# Nanobody mutations against a Bacteroidota DUF2141 domain-containing protein

Target: MKIIHSLFLIIFLSVNGFAQKMIATPIGQPQIVYSENGIIVSSQLTECQNLDRDEKMTYNILTLTNNNNVPATLKMRQDSYYNDKCYTCENDEYTFTFNLGASESKQGSCYGDTNPALSVFHSMKDGYYKEVLTDLKMNIVRLN

Starting nanobody (numbered sequentially, as is the target): EVQLVESGGGLVQAGGSLRLSCVASGIRWTSLFLAWYRQPPGNERDWVATIFGDKLRYADSVKGRFTVSRDNAKNTLYLQMNSLEPEDTATYYCWDGDRQIWGQGTLVTVSS

Predicted complex (target, then binder):
């Protein structure tokens, strides 16, 4: 049953002024894409829909977890491949530093300004962006 | 909070040129996926041009007339618009696809 217009209006009237109206819809199951020395990265393919622009783009939303009982300072290198070509390999700016407390996790999001290094563009279904993420290689070095 | 701020819009005669700038504040702007969009009055937002890593892409309607570029040292994305026509009249927005944020827009009006 669709009580769309009434419930939709009530829900969206409670949204704050600068909060983006973004709907995040997970696709499939999260996957572990890195696991060494108690450092775990999982990836959740996610459709991010911007309601203000009526656009749907798919991102890999990463969760970085320090599963140790002591803090960690990490340097993460991301080599992102689109259509089997590395777009970031020659660019030092895709090396990121994270400070995580014991048992702390940090996660990307569809909203753009929460840990943007943990939100990696995947694809745009039936759209003008034709690049598709075909591999994401990570190298993580613990600095402490 | 990260903000994108466009500038360089204005009134220009057909055949003229403008250069738009989009500056990111508060960060080192390293995003892979940057674009320009435009919204003509009373119409939907249209894609104009993209920088995706080292690859540049353009909408067919602007190819050969517009050039997108960036200067990482200045945290700035540019759109050079040449041979402007009245149908290029729009509010131009810059977009960061890594962060999924938009600028506020800058109005370009091309008079006949």
């Amino acid at each position: 049953m669709k009580i769309i217009h009434s419930l939709f209006l009530i829900i969206f009237l409670s949204v704050n002024g600068f909060a983006q109206k973004m709907i995040a819809t997970p696709i499939g199951q999260p996957q572990i894409v890195y696991s060494e020395n108690g450092i775990i990265v999982s990836s959740q393919l996610t459709e991010c829909q911007n309601l203000d622009r009526d656009e749907k783009m798919t991102y890999n939303i990463l969760t970085l977890t320090n599963n140790n009982n002591v803090p960690a300072t990490l340097k993460m290198r991301q080599d992102s491949y689109y259509n089997d070509k590395c777009y970031t390999c020659e660019n030092d700016e895709y090396t990121f530093t994270f400070n995580l407390g014991a048992s702390e996790s940090k996660q990307g999001s569809c909203y753009g300004d929460t840990n943007p290094a943990l939100s990696v563009f995947h694809s745009m279904k039936d759209g003008y962006y034709k690049e598709v993420l075909t591999d994401l290689k990570m190298n993580i070095v613990r600095l402490n | 909070e990260v903000q994108l701020v466009e500038s360089g819009g204005g009134l220009v005669q057909a055949g003229g040129s403008l250069r738009l700038s989009c500056v990111a504040s508060g960060i080192r702007w390293t995003s892979l996926f940057l674009a320009w969009y435009r919204q003509p009055p009373g119409n939907e937002r249209d894609w104009v041009a993209t920088i995706f890593g080292d690859k540049l892409r353009y909408a067919d309607s602007v190819k050969g007339r517009f050039t997108v570029s960036r200067d990482n040292a200045k945290n700035t994305l540019y759109l050079q618009m040449n041979s402007l026509e009245p149908e290029d009249t729009a509010t131009y927005y810059c977009w960061d696809g890594d962060r999924q944020i938009w600028g506020q827009g800058t109005l370009v009006t091309v008079s006949s």

All structures and effects on binding are computed estimates, untested by experiment.

## Round 1: F52Y/W95M

In the starting nanobody, the initial template, CDR2 Phe52 lay against target Tyr82, Tyr87, Phe121 and Glu131, and CDR3 Trp95 against target Met57 and Tyr129. As modeled, F52Y/W95M was a large loss for binding, and the template stayed. No reliable complex emerged, so the added hydroxyl and the lost indole ring could not be judged separately.

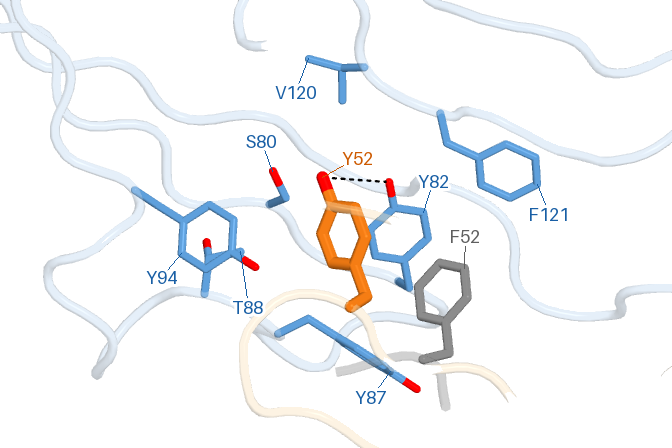
F52Y near target Tyr82, Tyr87 and Phe121, with the old side chain gray, the new one orange and target residues blue. These views use one predicted model apiece and draw its polar contacts as dashes; the text follows the consensus of the predictions, so the two can differ.

## Round 2: W29R/R99Y

CDR1 Trp29 had no consistent contact, while CDR3 Arg99 touched target Pro116 and shared a backbone hydrogen bond with target Gly112. By the model's reckoning, the variant was a far stronger binder, and it became the template. Arg29 reached target Glu93, Tyr94 and Phe96, and Tyr99 kept only the proline contact. Engaging that acidic and aromatic patch probably helped, though neither mutation was tried alone.

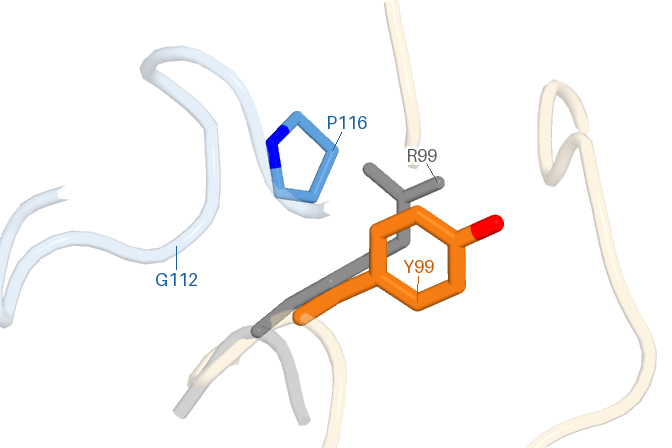
R99Y with target Gly112 and Pro116.

## Round 3: S31T/G97A

CDR1 Ser31 grazed target Tyr94, and the backbone of CDR3 Gly97 hydrogen-bonded to target Tyr59. The mutant looked like a step backward in predicted binding and was dropped. Both positions kept their contacts, leaving the decline largely unexplained, although binder Phe33 lost target Met57 and binder Tyr37 lost a hydrogen bond to target Tyr128.

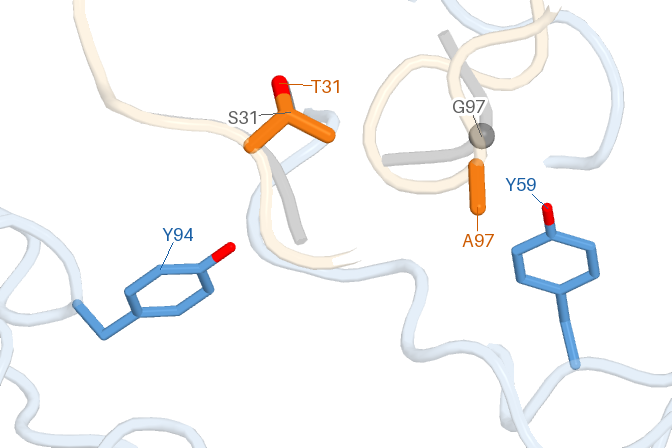
S31T and G97A with target Tyr94 and Tyr59.

## Round 4: G97I/Y99R

Gly97 bonded to target Tyr59 through its backbone, and Tyr99 rested on target Pro116. In the prediction, G97I/Y99R was neutral for binding, so the template stood. Ile97 kept the bond and added target Phe121 and Tyr129, and Arg99 still met the proline. Binder Arg29, however, lost its packing against target Glu93, Tyr94 and Phe96, perhaps canceling any benefit.

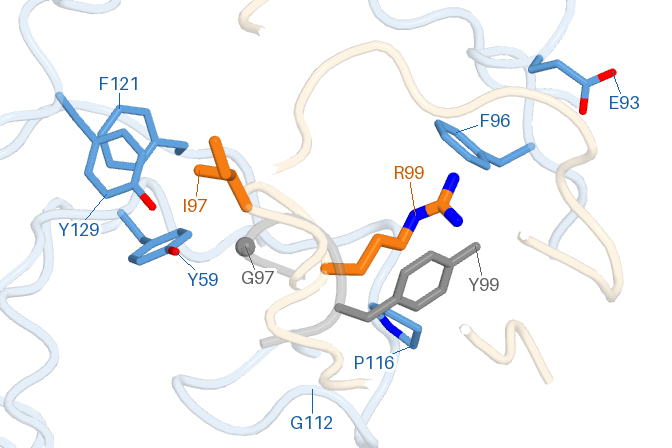
G97I and Y99R with target Tyr59, Pro116, Phe121 and Tyr129.

## Round 5: F33Y/Y99R

CDR1 Phe33 sat among target Met57, Phe121 and Tyr129, and Tyr99 against target Pro116. The model rated this variant a far weaker binder than the template, which was retained. It gave no dependable pose. Since Arg99 had been tolerated in round 4, the likelier cause was a hydroxyl pushed into the hydrophobic surroundings of position 33.

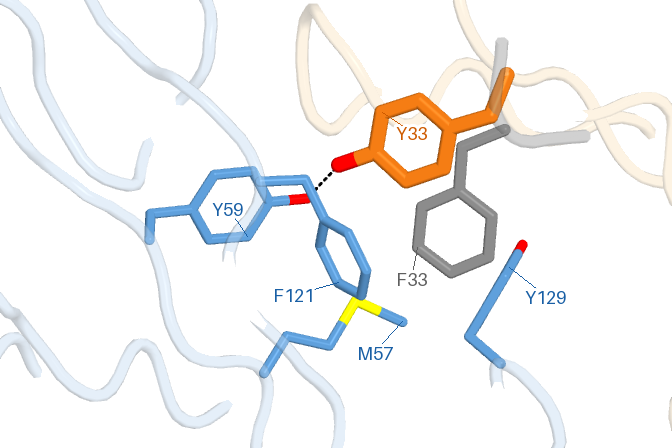
F33Y with target Met57, Tyr59, Phe121 and Tyr129.

## Round 6: R29Y/W95Y

Arg29 lay along target Glu93, Tyr94 and Phe96, and Trp95 touched target Met57. The mutant looked like a wash in predicted binding and was not kept. Tyr29 covered the same patch, suggesting that a positive charge was not essential there. Tyr95 held the methionine and added a hydrogen bond to target Tyr59.

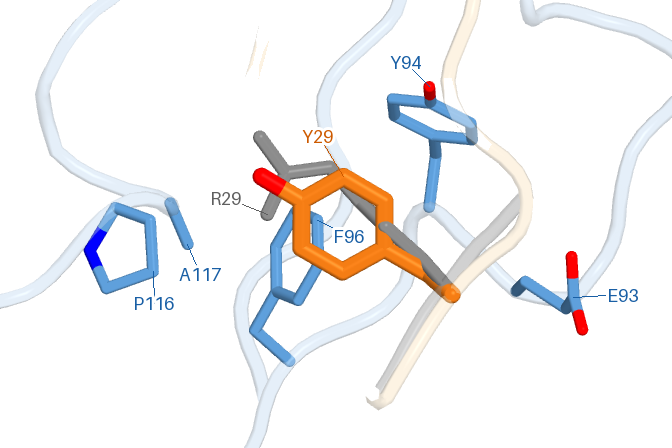
R29Y with target Glu93, Tyr94 and Phe96.

## Round 7: L32N/G97M

CDR1 Leu32 leaned on target Tyr82 and Tyr87, and Gly97 had its backbone bond to target Tyr59. Computationally, L32N/G97M was a large loss for binding and was discarded. The pose shifted: Asn32 bonded to target Asn91 and touched target Tyr94, while Met97 met target Phe121 but lost Tyr59. Binder Thr30 also lost hydrogen bonds. A polar amide may have been a poor substitute for leucine against aromatic rings, but Met97 could also have contributed.

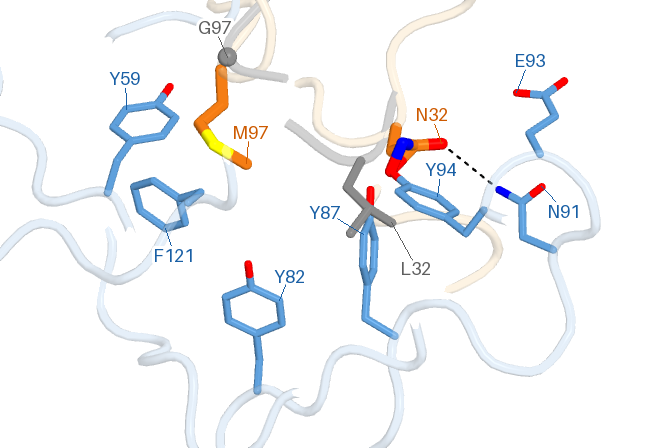
L32N and G97M with target Tyr59, Tyr87, Asn91 and Phe121.

## Round 8: T30H/R57Y

CDR1 Thr30 hydrogen-bonded to target Glu93 and Tyr94. CDR2 Arg57 bonded to the backbone of target Tyr128 and touched target Lys130. By the model's estimate, the variant was a stronger binder, and it became the template. His30 preserved the bonds and added packing against Glu93, while Tyr57 lay against target Tyr129 and bonded to target Glu131. Both rings plausibly helped by combining surface contact with hydrogen bonding.

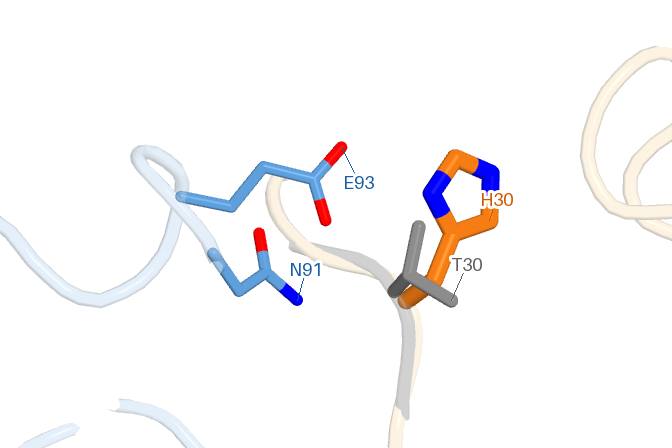
T30H with target Asn91 and Glu93.

## Round 9: D54S/Q100V

CDR2 Asp54 formed a salt bridge with target Lys85, and CDR3 Gln100 lay against target Tyr59 and Cys110. The mutant looked like a setback for predicted binding, leaving the template in place. Val100 kept both neighbors, whereas Ser54 had no lasting contact, so the missing charge pair was the more evident explanation.

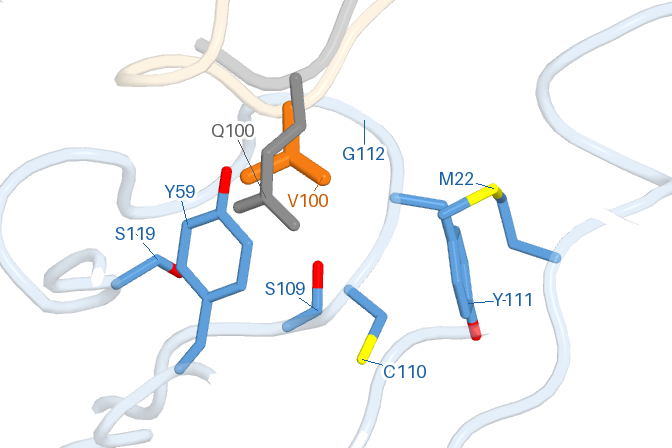
Q100V with target Tyr59, Ser109 and Cys110.

## Round 10: R29F/D54Y

Arg29 covered target Glu93, Tyr94 and Phe96 and bonded to the backbone of target Pro116, while Asp54 paired with target Lys85. As modeled, R29F/D54Y was a loss for binding and was set aside. Phe29 disengaged, and binder His30 lost its bonds to Glu93 and Tyr94. Tyr54 touched target Tyr87 and hydrogen-bonded to Lys85, but without a salt bridge. Either the rearranged CDR1 or the lost charge could have been responsible.

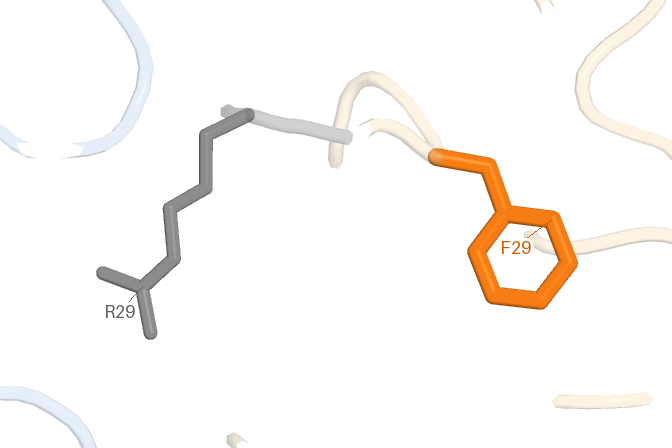
R29F, with the old binder laid onto the new pose and no target residue near enough to draw.

## Round 11: F33P/Y99R

Phe33 contacted target Met57, Phe121 and Tyr129, and Tyr99 contacted target Pro116. The model made this variant a weaker binder than the template, which stayed. Arg99 kept Pro116, and Pro33 kept the aromatic pair but missed Met57. Binder Leu32 also lost target Thr88, so proline's constrained backbone may have disturbed the loop.

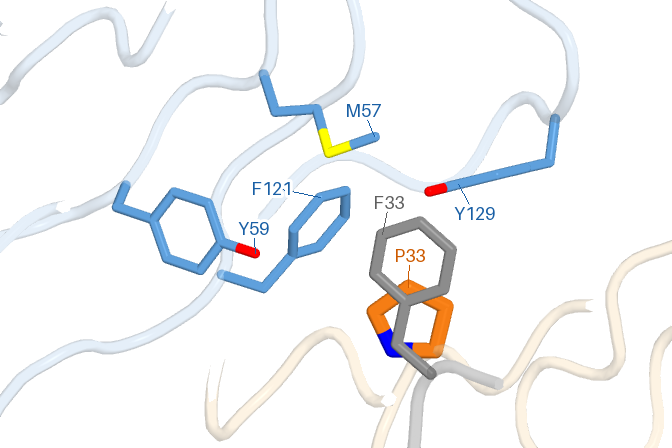
F33P with target Met57, Phe121 and Tyr129.

## Round 12: R29Y/F52L

Arg29 met target Glu93, Tyr94, Phe96 and the Pro116 backbone, while Phe52 met target Tyr82, Tyr87, Phe121 and Glu131. The mutant looked like an improvement in predicted binding and became the template. Tyr29 held the same patch without the backbone bond. Leu52 exchanged Tyr82 and Tyr87 for target Tyr129, and binder Lys55 and Tyr57 gained contacts with target Glu131 and Lys130, respectively. The smaller leucine may have let CDR2 settle better, though its effect was not isolated.

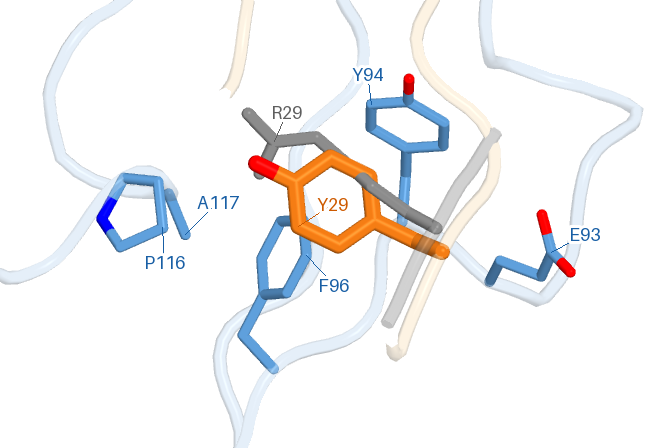
R29Y with target Glu93, Tyr94, Phe96 and Pro116.

## Round 13: Y29V/D98F

Tyr29 spanned target Glu93, Tyr94 and Phe96, and CDR3 Asp98 hydrogen-bonded to that same tyrosine. In the prediction, Y29V/D98F was a large loss for binding and was dropped. Val29 made no stable contact, Phe98 occupied the surface of Tyr94 and Phe96, and binder His30 lost its backbone bonds. Valine was probably too short, and the new ring may have intruded on CDR1's site.

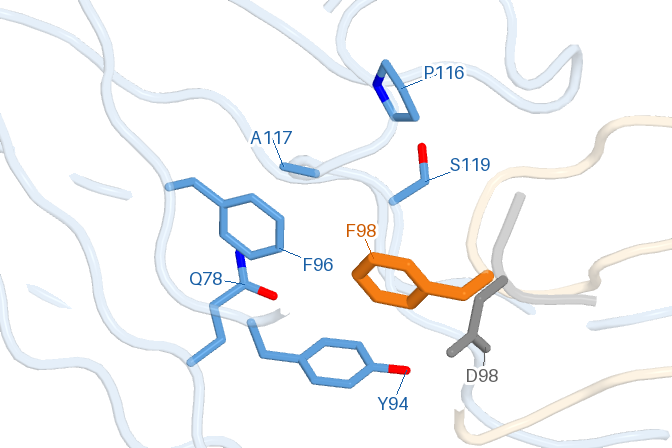
D98F with target Tyr94, Phe96 and Pro116.

## Round 14: T50W/L52Y

CDR2 Thr50 touched and hydrogen-bonded to target Tyr129, and Leu52 fitted against target Phe121, Tyr129 and Glu131. By the model's reckoning, the variant was a far weaker binder, and the template remained. The pose moved, and Trp50 touched Tyr129 without the bond. Tyr52 reached target Tyr82 and Tyr87, but contacts from binder Phe33, Lys55 and Tyr57 were lost. The combined bulk probably exceeded the available space.

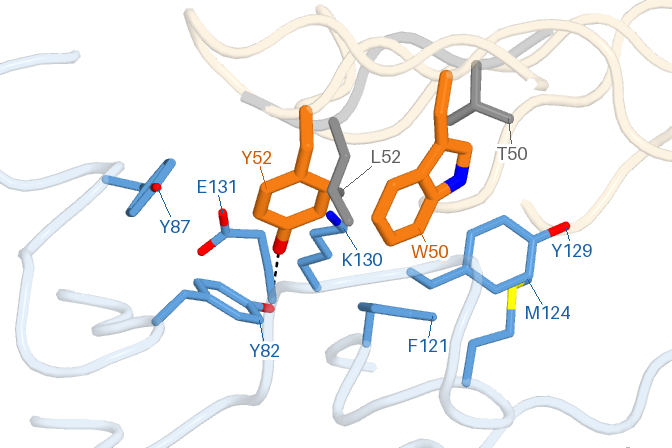
T50W and L52Y with target Tyr82, Tyr87, Phe121 and Tyr129.

## Round 15: F33L/I101L

Phe33 lay against target Met57, Phe121 and Tyr129, while CDR3 Ile101 only brushed target Gly112. The mutant looked about even with the template in predicted binding and was not adopted. Leu101 remained peripheral, and Leu33 kept both aromatic partners while losing Met57. A nonpolar side chain thus seemed sufficient at position 33, even without a ring.

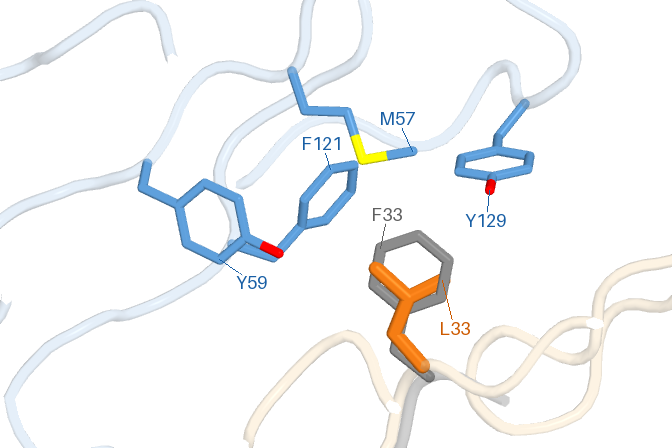
F33L with target Met57, Phe121 and Tyr129.

## Round 16: S31N/G97N

Ser31 skimmed target Tyr94, and Gly97 bonded through its backbone to target Tyr59. Computationally, S31N/G97N was a large loss for binding, so the template stood. Asn31 stayed marginal, and Asn97 touched Tyr59 with a side-chain bond replacing the backbone one. Binder Tyr29 lost target Tyr94 and Phe96, and binder His30 lost its backbone bond to target Glu93, suggesting that one or both amides displaced CDR1.

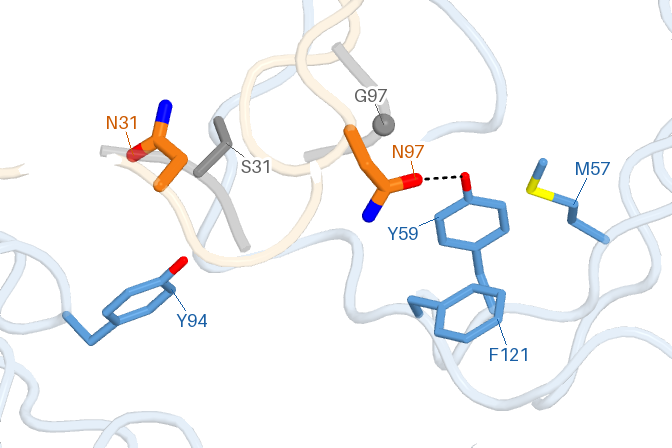
S31N and G97N with target Tyr94, Tyr59 and Phe121.

## Round 17: Y29L/Q100A

Tyr29 covered target Glu93, Tyr94 and Phe96. Gln100 lay against target Tyr59 and Cys110 and bonded to the backbone of target Ser109. The model rated the variant a far weaker binder, and it was discarded. Leu29 had no persistent partner, and Ala100 only grazed the area around Cys110. Shortening both side chains likely removed too much contact surface.

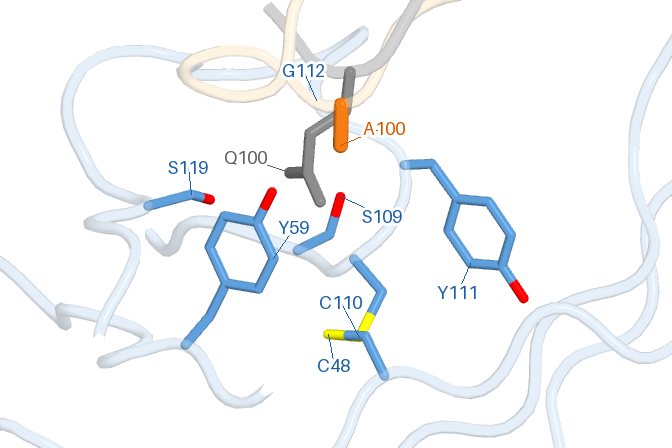
Q100A with target Tyr59, Ser109 and Cys110.

## Round 18: T50R/D54N

Thr50 hydrogen-bonded to target Tyr129, and Asp54 paired with target Lys85. The mutant looked like a large step backward in predicted binding and was not kept. Arg50 touched target Met124 and Tyr129 and formed a salt bridge with target Asp126, but lost the tyrosine bond. Asn54 disengaged, and binder Trp47 and Leu52 lost target Tyr129 and Phe121, respectively. The new charge pair apparently could not offset those losses.

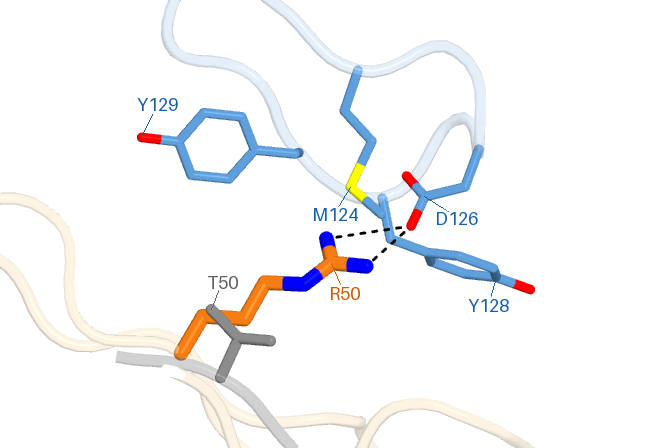
T50R with target Met124, Asp126 and Tyr129.

## Final design

The best design was the round 12 template, carrying W29Y/T30H/F52L/R57Y/R99Y. It had a confidently modeled interface and was predicted to bind far better than the start.

Final sequence: EVQLVESGGGLVQAGGSLRLSCVASGIRYHSLFLAWYRQPPGNERDWVATILGDKLYYADSVKGRFTVSRDNAKNTLYLQMNSLEPEDTATYYCWDGDYQIWGQGTLVTVSS

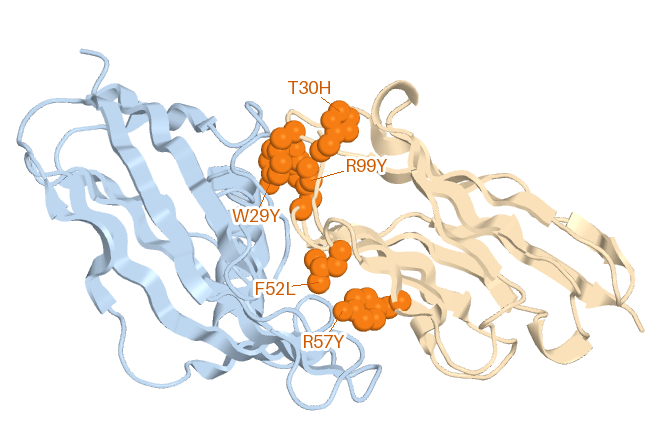
The final complex, with the target pale blue, the binder pale orange and side chains that differ from the start as orange spheres.

## What the predictions favored

Because mutations came in pairs, these preferences are inferences. Against target Glu93, Tyr94 and Phe96, the predictions favored a long side chain with a polar tip at binder position 29 (tyrosine or arginine), with His30 hydrogen-bonding alongside. Phenylalanine, valine and leucine at 29 all lost contact.

Around target Phe121 and Tyr129, they favored nonpolar residues: phenylalanine or leucine at binder 33 and leucine at 52. The best design flanked these with Leu32, Trp47 and an aromatic residue at 95. Its polar anchors were binder Thr50 to target Tyr129, Asp54 to target Lys85, Tyr57 to target Glu131, Asp98 to target Tyr94 and the Gly97 backbone to target Tyr59. Binder Tyr99 covered target Pro116, and Gln100 reached target Ser109 and Cys110.

The predictions argued against tyrosine at binder 33 or 52, proline at 33, bulk at 50, removing the charge at 54, and changes that dislodged CDR1 from target Glu93 and Tyr94.